Client: The target is a bacterial EfeO-type cupredoxin-like domain-containing protein, possibly just one domain of it. Where does my nanobody sit?

Target: MLGSDGDGTGSGETVHLNIPANASDRLAKGRDVPQIPDRITGTVGDTLLIRNRDRSTQVVAGYPISPGQTLRIPLNRAGNYETTCTAHADDSIEMVISE

Starting nanobody: QVQLQESGGGLVQAGGSLRLSCAASGRTFSTFAMGWFRQAPGTEREFVAAINWVIDSPYYADSVKGRFTISIDKAKNTVYLQMNSLKPEDTAVYYCAAELLDKDGNLRLYWGQGTQVTVSS

Consultant: On strands and loops around target Val59 to Pro64 and Asn80 to Ser92, numbering each chain sequentially. All structures and binding effects here come from computation rather than experiment.

Client: What about glycine in place of the binder's Tyr59, asparagine in place of Glu99 and methionine in place of Leu101?

Consultant: Predicted affinity is higher, making this the current lead. In CDR2, Gly59 gives up packing against target Val59 and Pro64, but binder Tyr60 and Asp62 gain hydrogen bonds to target Thr57 and Ser56, perhaps because removing the ring allows a closer approach. In CDR3, Asn99 bonds to the target's Glu82 backbone instead of Thr83 and Thr84, while position 101 stays peripheral. No single mutation can take the credit.

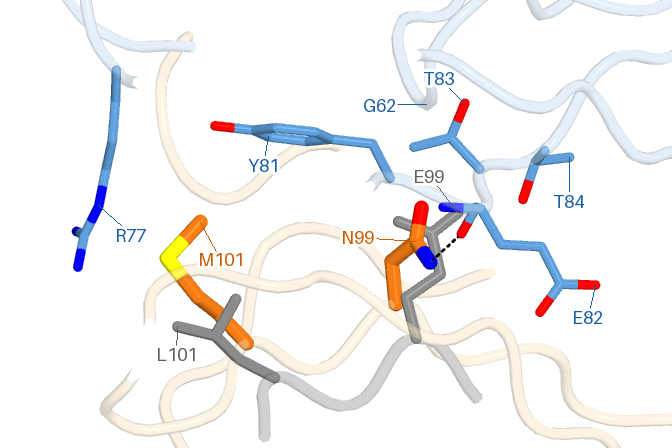
Asparagine in place of Glu99 and methionine in place of Leu101 (old gray, new orange), with target Arg77, Glu82 and Thr83 (blue). Each close-up shows one of several predicted models, with close polar atoms joined by dashes; some don't hold up in repeat predictions, and the text doesn't count them.

Client: And tyrosine in place of Ser57, with lysine in place of Gly105?

Consultant: The pair badly underperforms in silico, giving no reliable pose. Both original residues only graze the target, so contacts don't explain it.

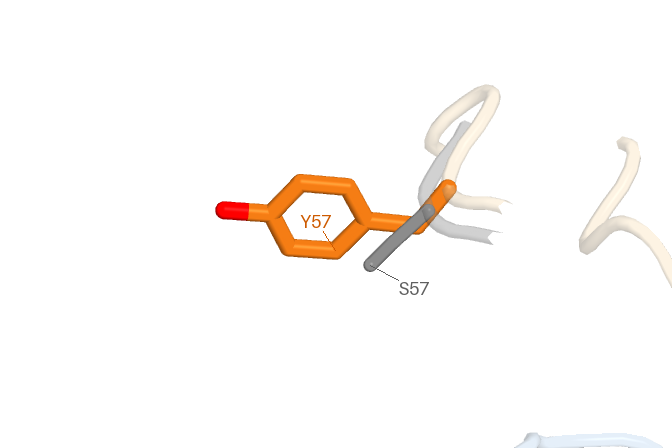
Overlay of tyrosine in place of Ser57.

Client: Leucine in place of Phe32, phenylalanine in place of Leu107 and aspartate in place of Arg108?

Consultant: Predicted affinity is far lower. Leu32 still meets target Tyr63, but position 107 loses its backbone hydrogen bonds to target Asn80 and Glu82. The larger ring, or a new negative charge near Glu82, may disrupt that strand-like pairing.

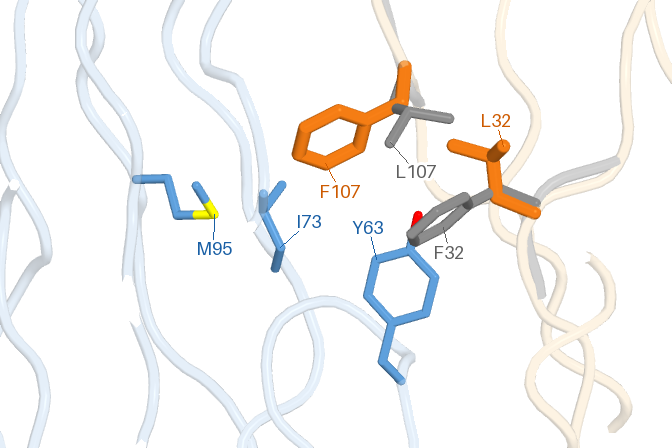
Overlay of phenylalanine in place of Leu107 and leucine in place of Phe32, with target Tyr63 and Met95.

Client: How about aspartate in place of Ile55, phenylalanine in place of Asn99 and alanine in place of Asp104?

Consultant: This step is predicted to be strongly deleterious, and no dependable complex emerges. In the lead, Ile55 rests against target Tyr63 and Asn99 bonds to target backbone; a charge and a nonpolar ring, respectively, plausibly suit neither job.

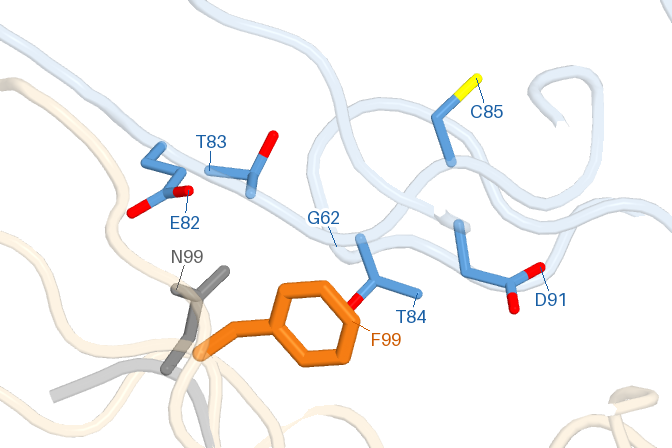
Overlay of phenylalanine in place of Asn99, with target Glu82, Thr83 and Thr84.

Client: Methionine in place of Ala50, plus tyrosine in place of Leu109?

Consultant: They are predicted to impair binding greatly. The nanobody docks differently, with Met50 against target Tyr63 and Pro64, and position 109 leaving target Glu82 and Ser92 for Val59. The original arrangement may lack room for the added bulk.

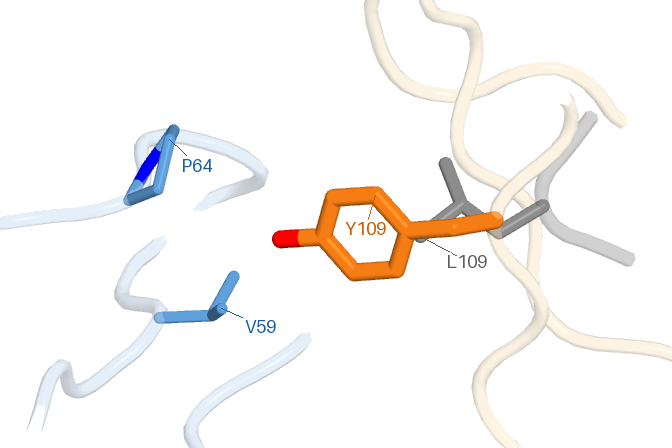
Overlay of tyrosine in place of Leu109, with target Val59 and Pro64.

Client: What of tyrosine in place of Phe32, threonine in place of Ile55 and serine in place of Asp104?

Consultant: This variant outperforms in silico and becomes the current lead. In CDR1, Tyr32 keeps a ring against target Tyr63 and adds hydrogen bonds to it and the Ala61 backbone. Thr55 also contacts Tyr63, while Ser104 remains marginal. The new bonds may help, though their effect isn't isolated.

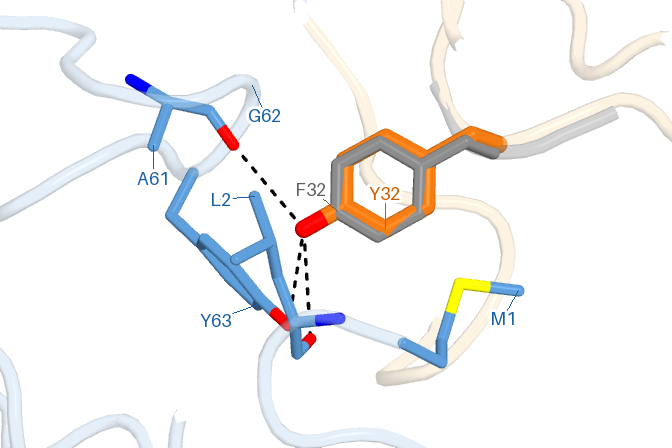
Tyrosine in place of Phe32, with target Leu2, Ala61 and Tyr63.

Client: Glutamine in place of both Asn106 and Arg108, with glutamate in place of Leu109?

Consultant: Predicted affinity drops sharply, leaving no trustworthy pose. Leu109 lies against target Glu82 and Ser92 in the lead, so an acid there may be repelled by Glu82.

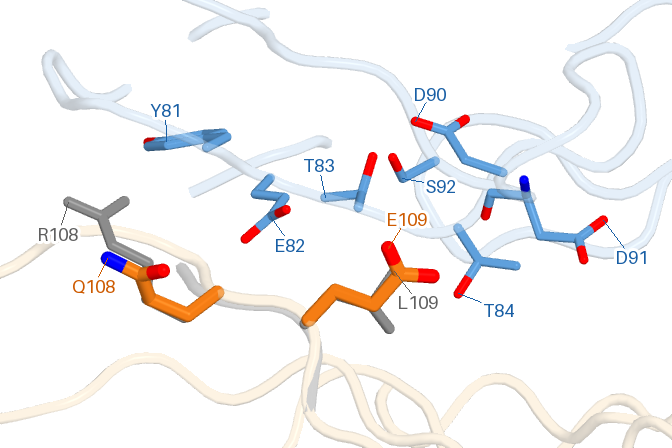
Overlay of glutamate in place of Leu109 and glutamine in place of Arg108, with target Glu82 and Ser92.

Client: And phenylalanine in place of Tyr32, with glutamine in place of Asn99?

Consultant: That is predicted to be roughly neutral, so the lead stands. Phe32 keeps the packing without tyrosine's hydrogen bonds. Gln99 shifts its backbone partner from target Glu82 to Thr84. The effects may be small or may cancel.

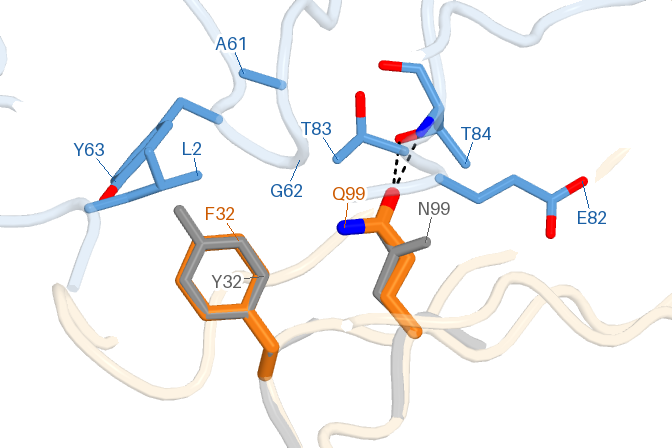
Phenylalanine in place of Tyr32 and glutamine in place of Asn99, with target Tyr63 and Thr84.

Client: Glutamate in place of Asn99 and serine in place of Arg108?

Consultant: Predicted affinity is about unchanged, and neither is kept. Glu99 hydrogen-bonds to target Thr83 and Thr84, and position 108 still just brushes Glu82. Binder Phe37 and Asp62 lose their respective contacts with target Thr84 and Ser56, possibly offsetting any gain.

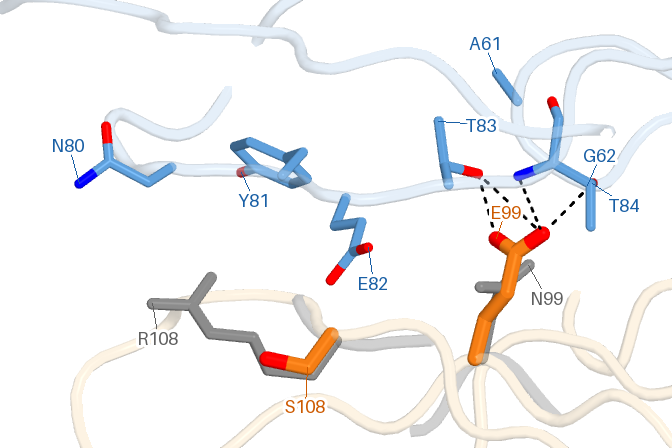
Glutamate in place of Asn99 and serine in place of Arg108, with target Glu82, Thr83 and Thr84.

Client: What about alanine in place of Gly59 and arginine in place of Asn99?

Consultant: The variant underperforms heavily in silico, with no convincing placement. Arginine may be too long for Asn99's niche against target Glu82 to Thr84, or alanine may crowd the approach to target Thr57.

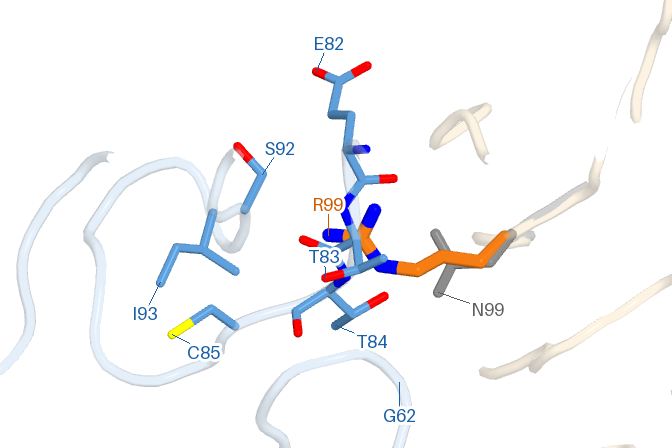
Overlay of arginine in place of Asn99, with target Glu82, Thr83 and Thr84.

Client: Threonine in place of Pro58, with lysine in place of Arg108?

Consultant: Together they are predicted to improve binding, and both join the current lead. These positions only skim target Pro64 and Glu82, before and after. Binder Asn99 gains a hydrogen bond to the target's Thr84 backbone, so the benefit may be indirect.

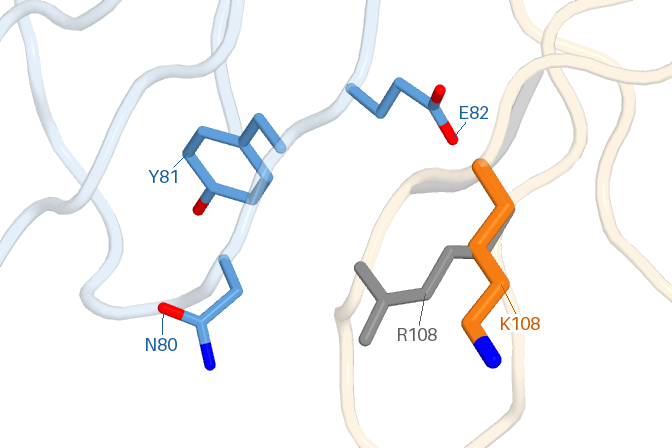
Lysine in place of Arg108, with target Asn80, Tyr81 and Glu82.

Client: Isoleucine in place of Thr55 and tyrosine in place of Lys108?

Consultant: Predicted affinity is much lower. Ile55 packs more closely against target Tyr63, but binder Tyr32 loses its hold on that ring, and Asn99 its bond to target Glu82. Isoleucine may compete with Tyr32, although Tyr108 could contribute despite its scant contact.

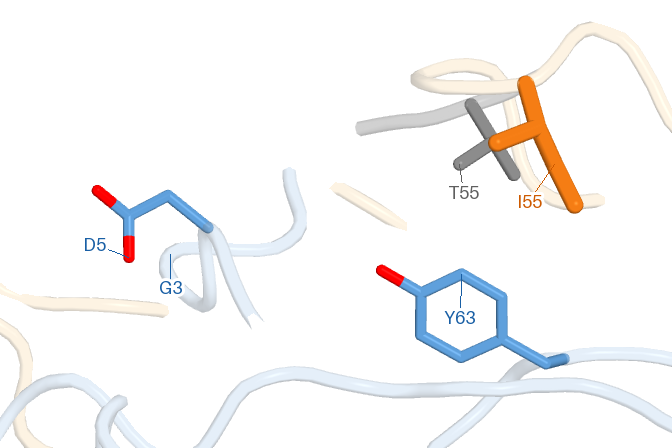
Isoleucine in place of Thr55, with target Gly3, Asp5 and Tyr63.

Client: And isoleucine in place of Thr55 with methionine in place of Asn99?

Consultant: This is predicted to be severely deleterious. The binder repositions, putting Ile55 against target Tyr81 and Met95, and Met99 against target Pro64. Methionine cannot reproduce asparagine's hydrogen bonds, which may unseat CDR3.

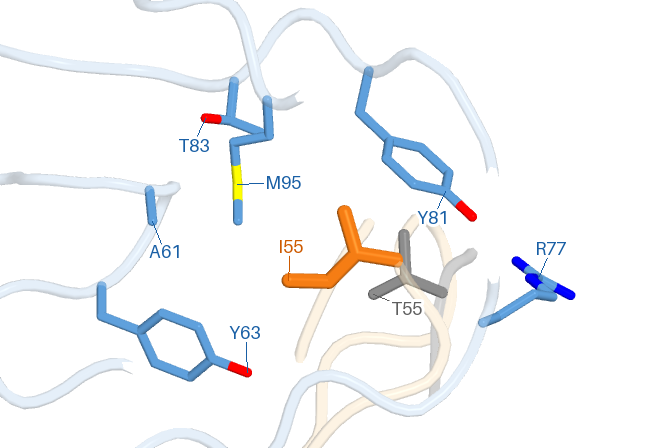
Overlay of isoleucine in place of Thr55, with target Tyr81 and Met95.

Client: Phenylalanine in place of Tyr32, with aspartate in place of Asn99?

Consultant: This step is predicted to be beneficial and becomes the current lead. Phe32 loses the hydrogen bonds but stays against target Leu2 and Tyr63. Asp99 gives up target Glu82 and bonds to both side chain and backbone of Thr84, while binder Leu109 gains packing on target Thr83. Since Phe32 with glutamine is neutral, aspartate may be responsible, though the backgrounds differ.

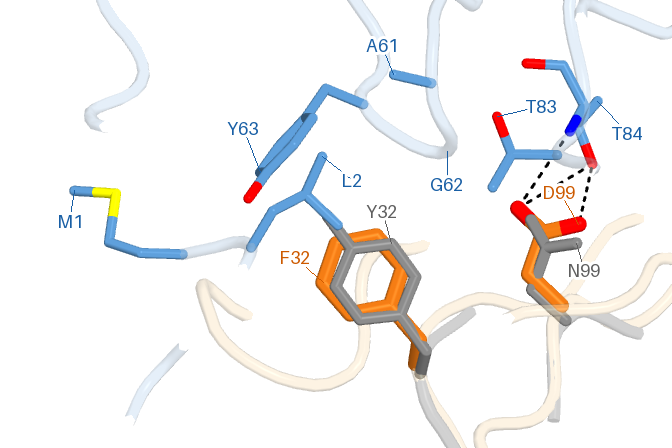
Phenylalanine in place of Tyr32 and aspartate in place of Asn99, with target Tyr63, Thr83 and Thr84.

Client: Tyrosine in place of Phe32, tryptophan in place of Asn52 and phenylalanine in place of Leu107?

Consultant: They are predicted to impair binding severely, and the pose is uncertain. In the lead, Asn52 bonds to the target's Gly62 backbone and Leu107 fits against target Tyr81 and Thr83. Earlier leads tolerate Tyr32, so the other rings are likelier causes.

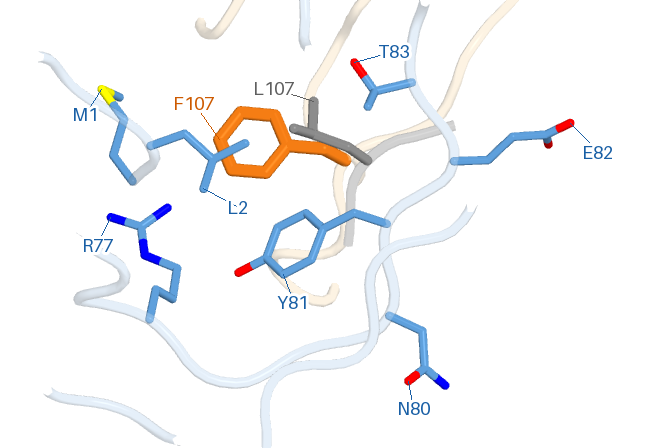
Phenylalanine in place of Leu107, with target Tyr81 and Thr83.

Client: How about valine in place of Gly59, tyrosine in place of Leu107 and asparagine in place of Lys108?

Consultant: Predicted affinity falls steeply, without a credible complex. An aromatic at 107 may disturb pairing with target Asn80 and Glu82, and valine may crowd target Thr57.

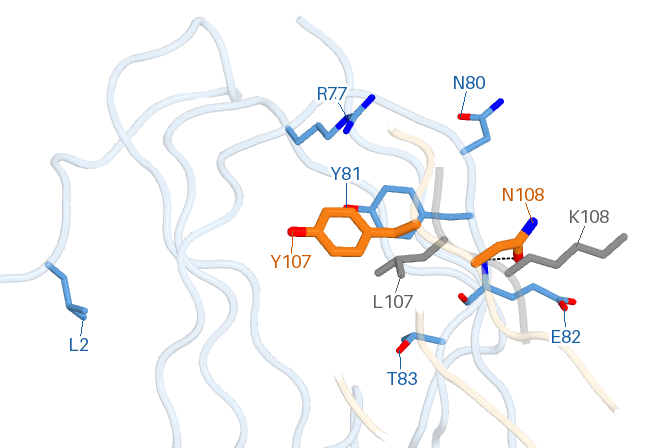
Tyrosine in place of Leu107 and asparagine in place of Lys108, with target Asn80, Tyr81 and Glu82.

Client: Which design is best overall?

Consultant: The one carrying Thr55, Thr58, Gly59, Asp99, Met101, Ser104 and Lys108, with Phe32 restored. Its predicted affinity is far higher than the starting nanobody's.

Final design: QVQLQESGGGLVQAGGSLRLSCAASGRTFSTFAMGWFRQAPGTEREFVAAINWVTDSTGYADSVKGRFTISIDKAKNTVYLQMNSLKPEDTAVYYCAADLMDKSGNLKLYWGQGTQVTVSS

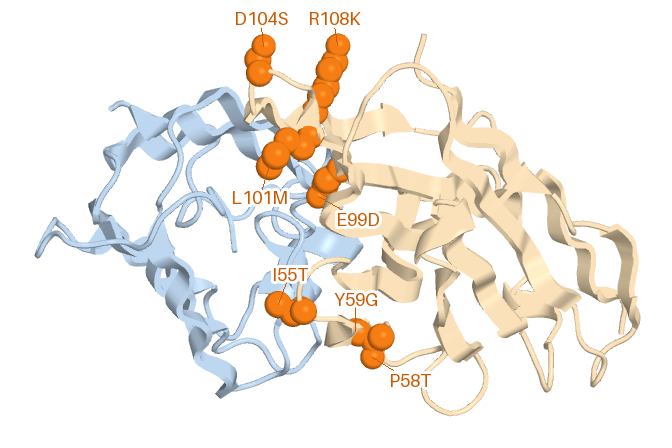
The final complex, target pale blue and binder pale orange, with side chains that differ from the start as orange spheres.

Client: So what does this target want from a binder?

Consultant: The predictions favor a CDR3 whose backbone pairs with target Asn80 and Glu82, with leucines at 107 and 109. At binder position 99 they favor an acid or amide that hydrogen-bonds along target Glu82 to Thr84. Target Tyr63 is best met by an aromatic at 32, with binder Asn52 bonding to neighboring Gly62. Glycine at 59 may let the framework reach target Ser56 and Thr57.

Framework Phe37, Phe47 and Trp111 supply packing, and Arg45 forms a salt bridge with target Asp91, though no step tests them. The predictions disfavor aromatics at 107, tyrosine or glutamate at 109, nonpolar or positive side chains at 99, and bulk at 50 or 52, with the caution that each appears only alongside other mutations.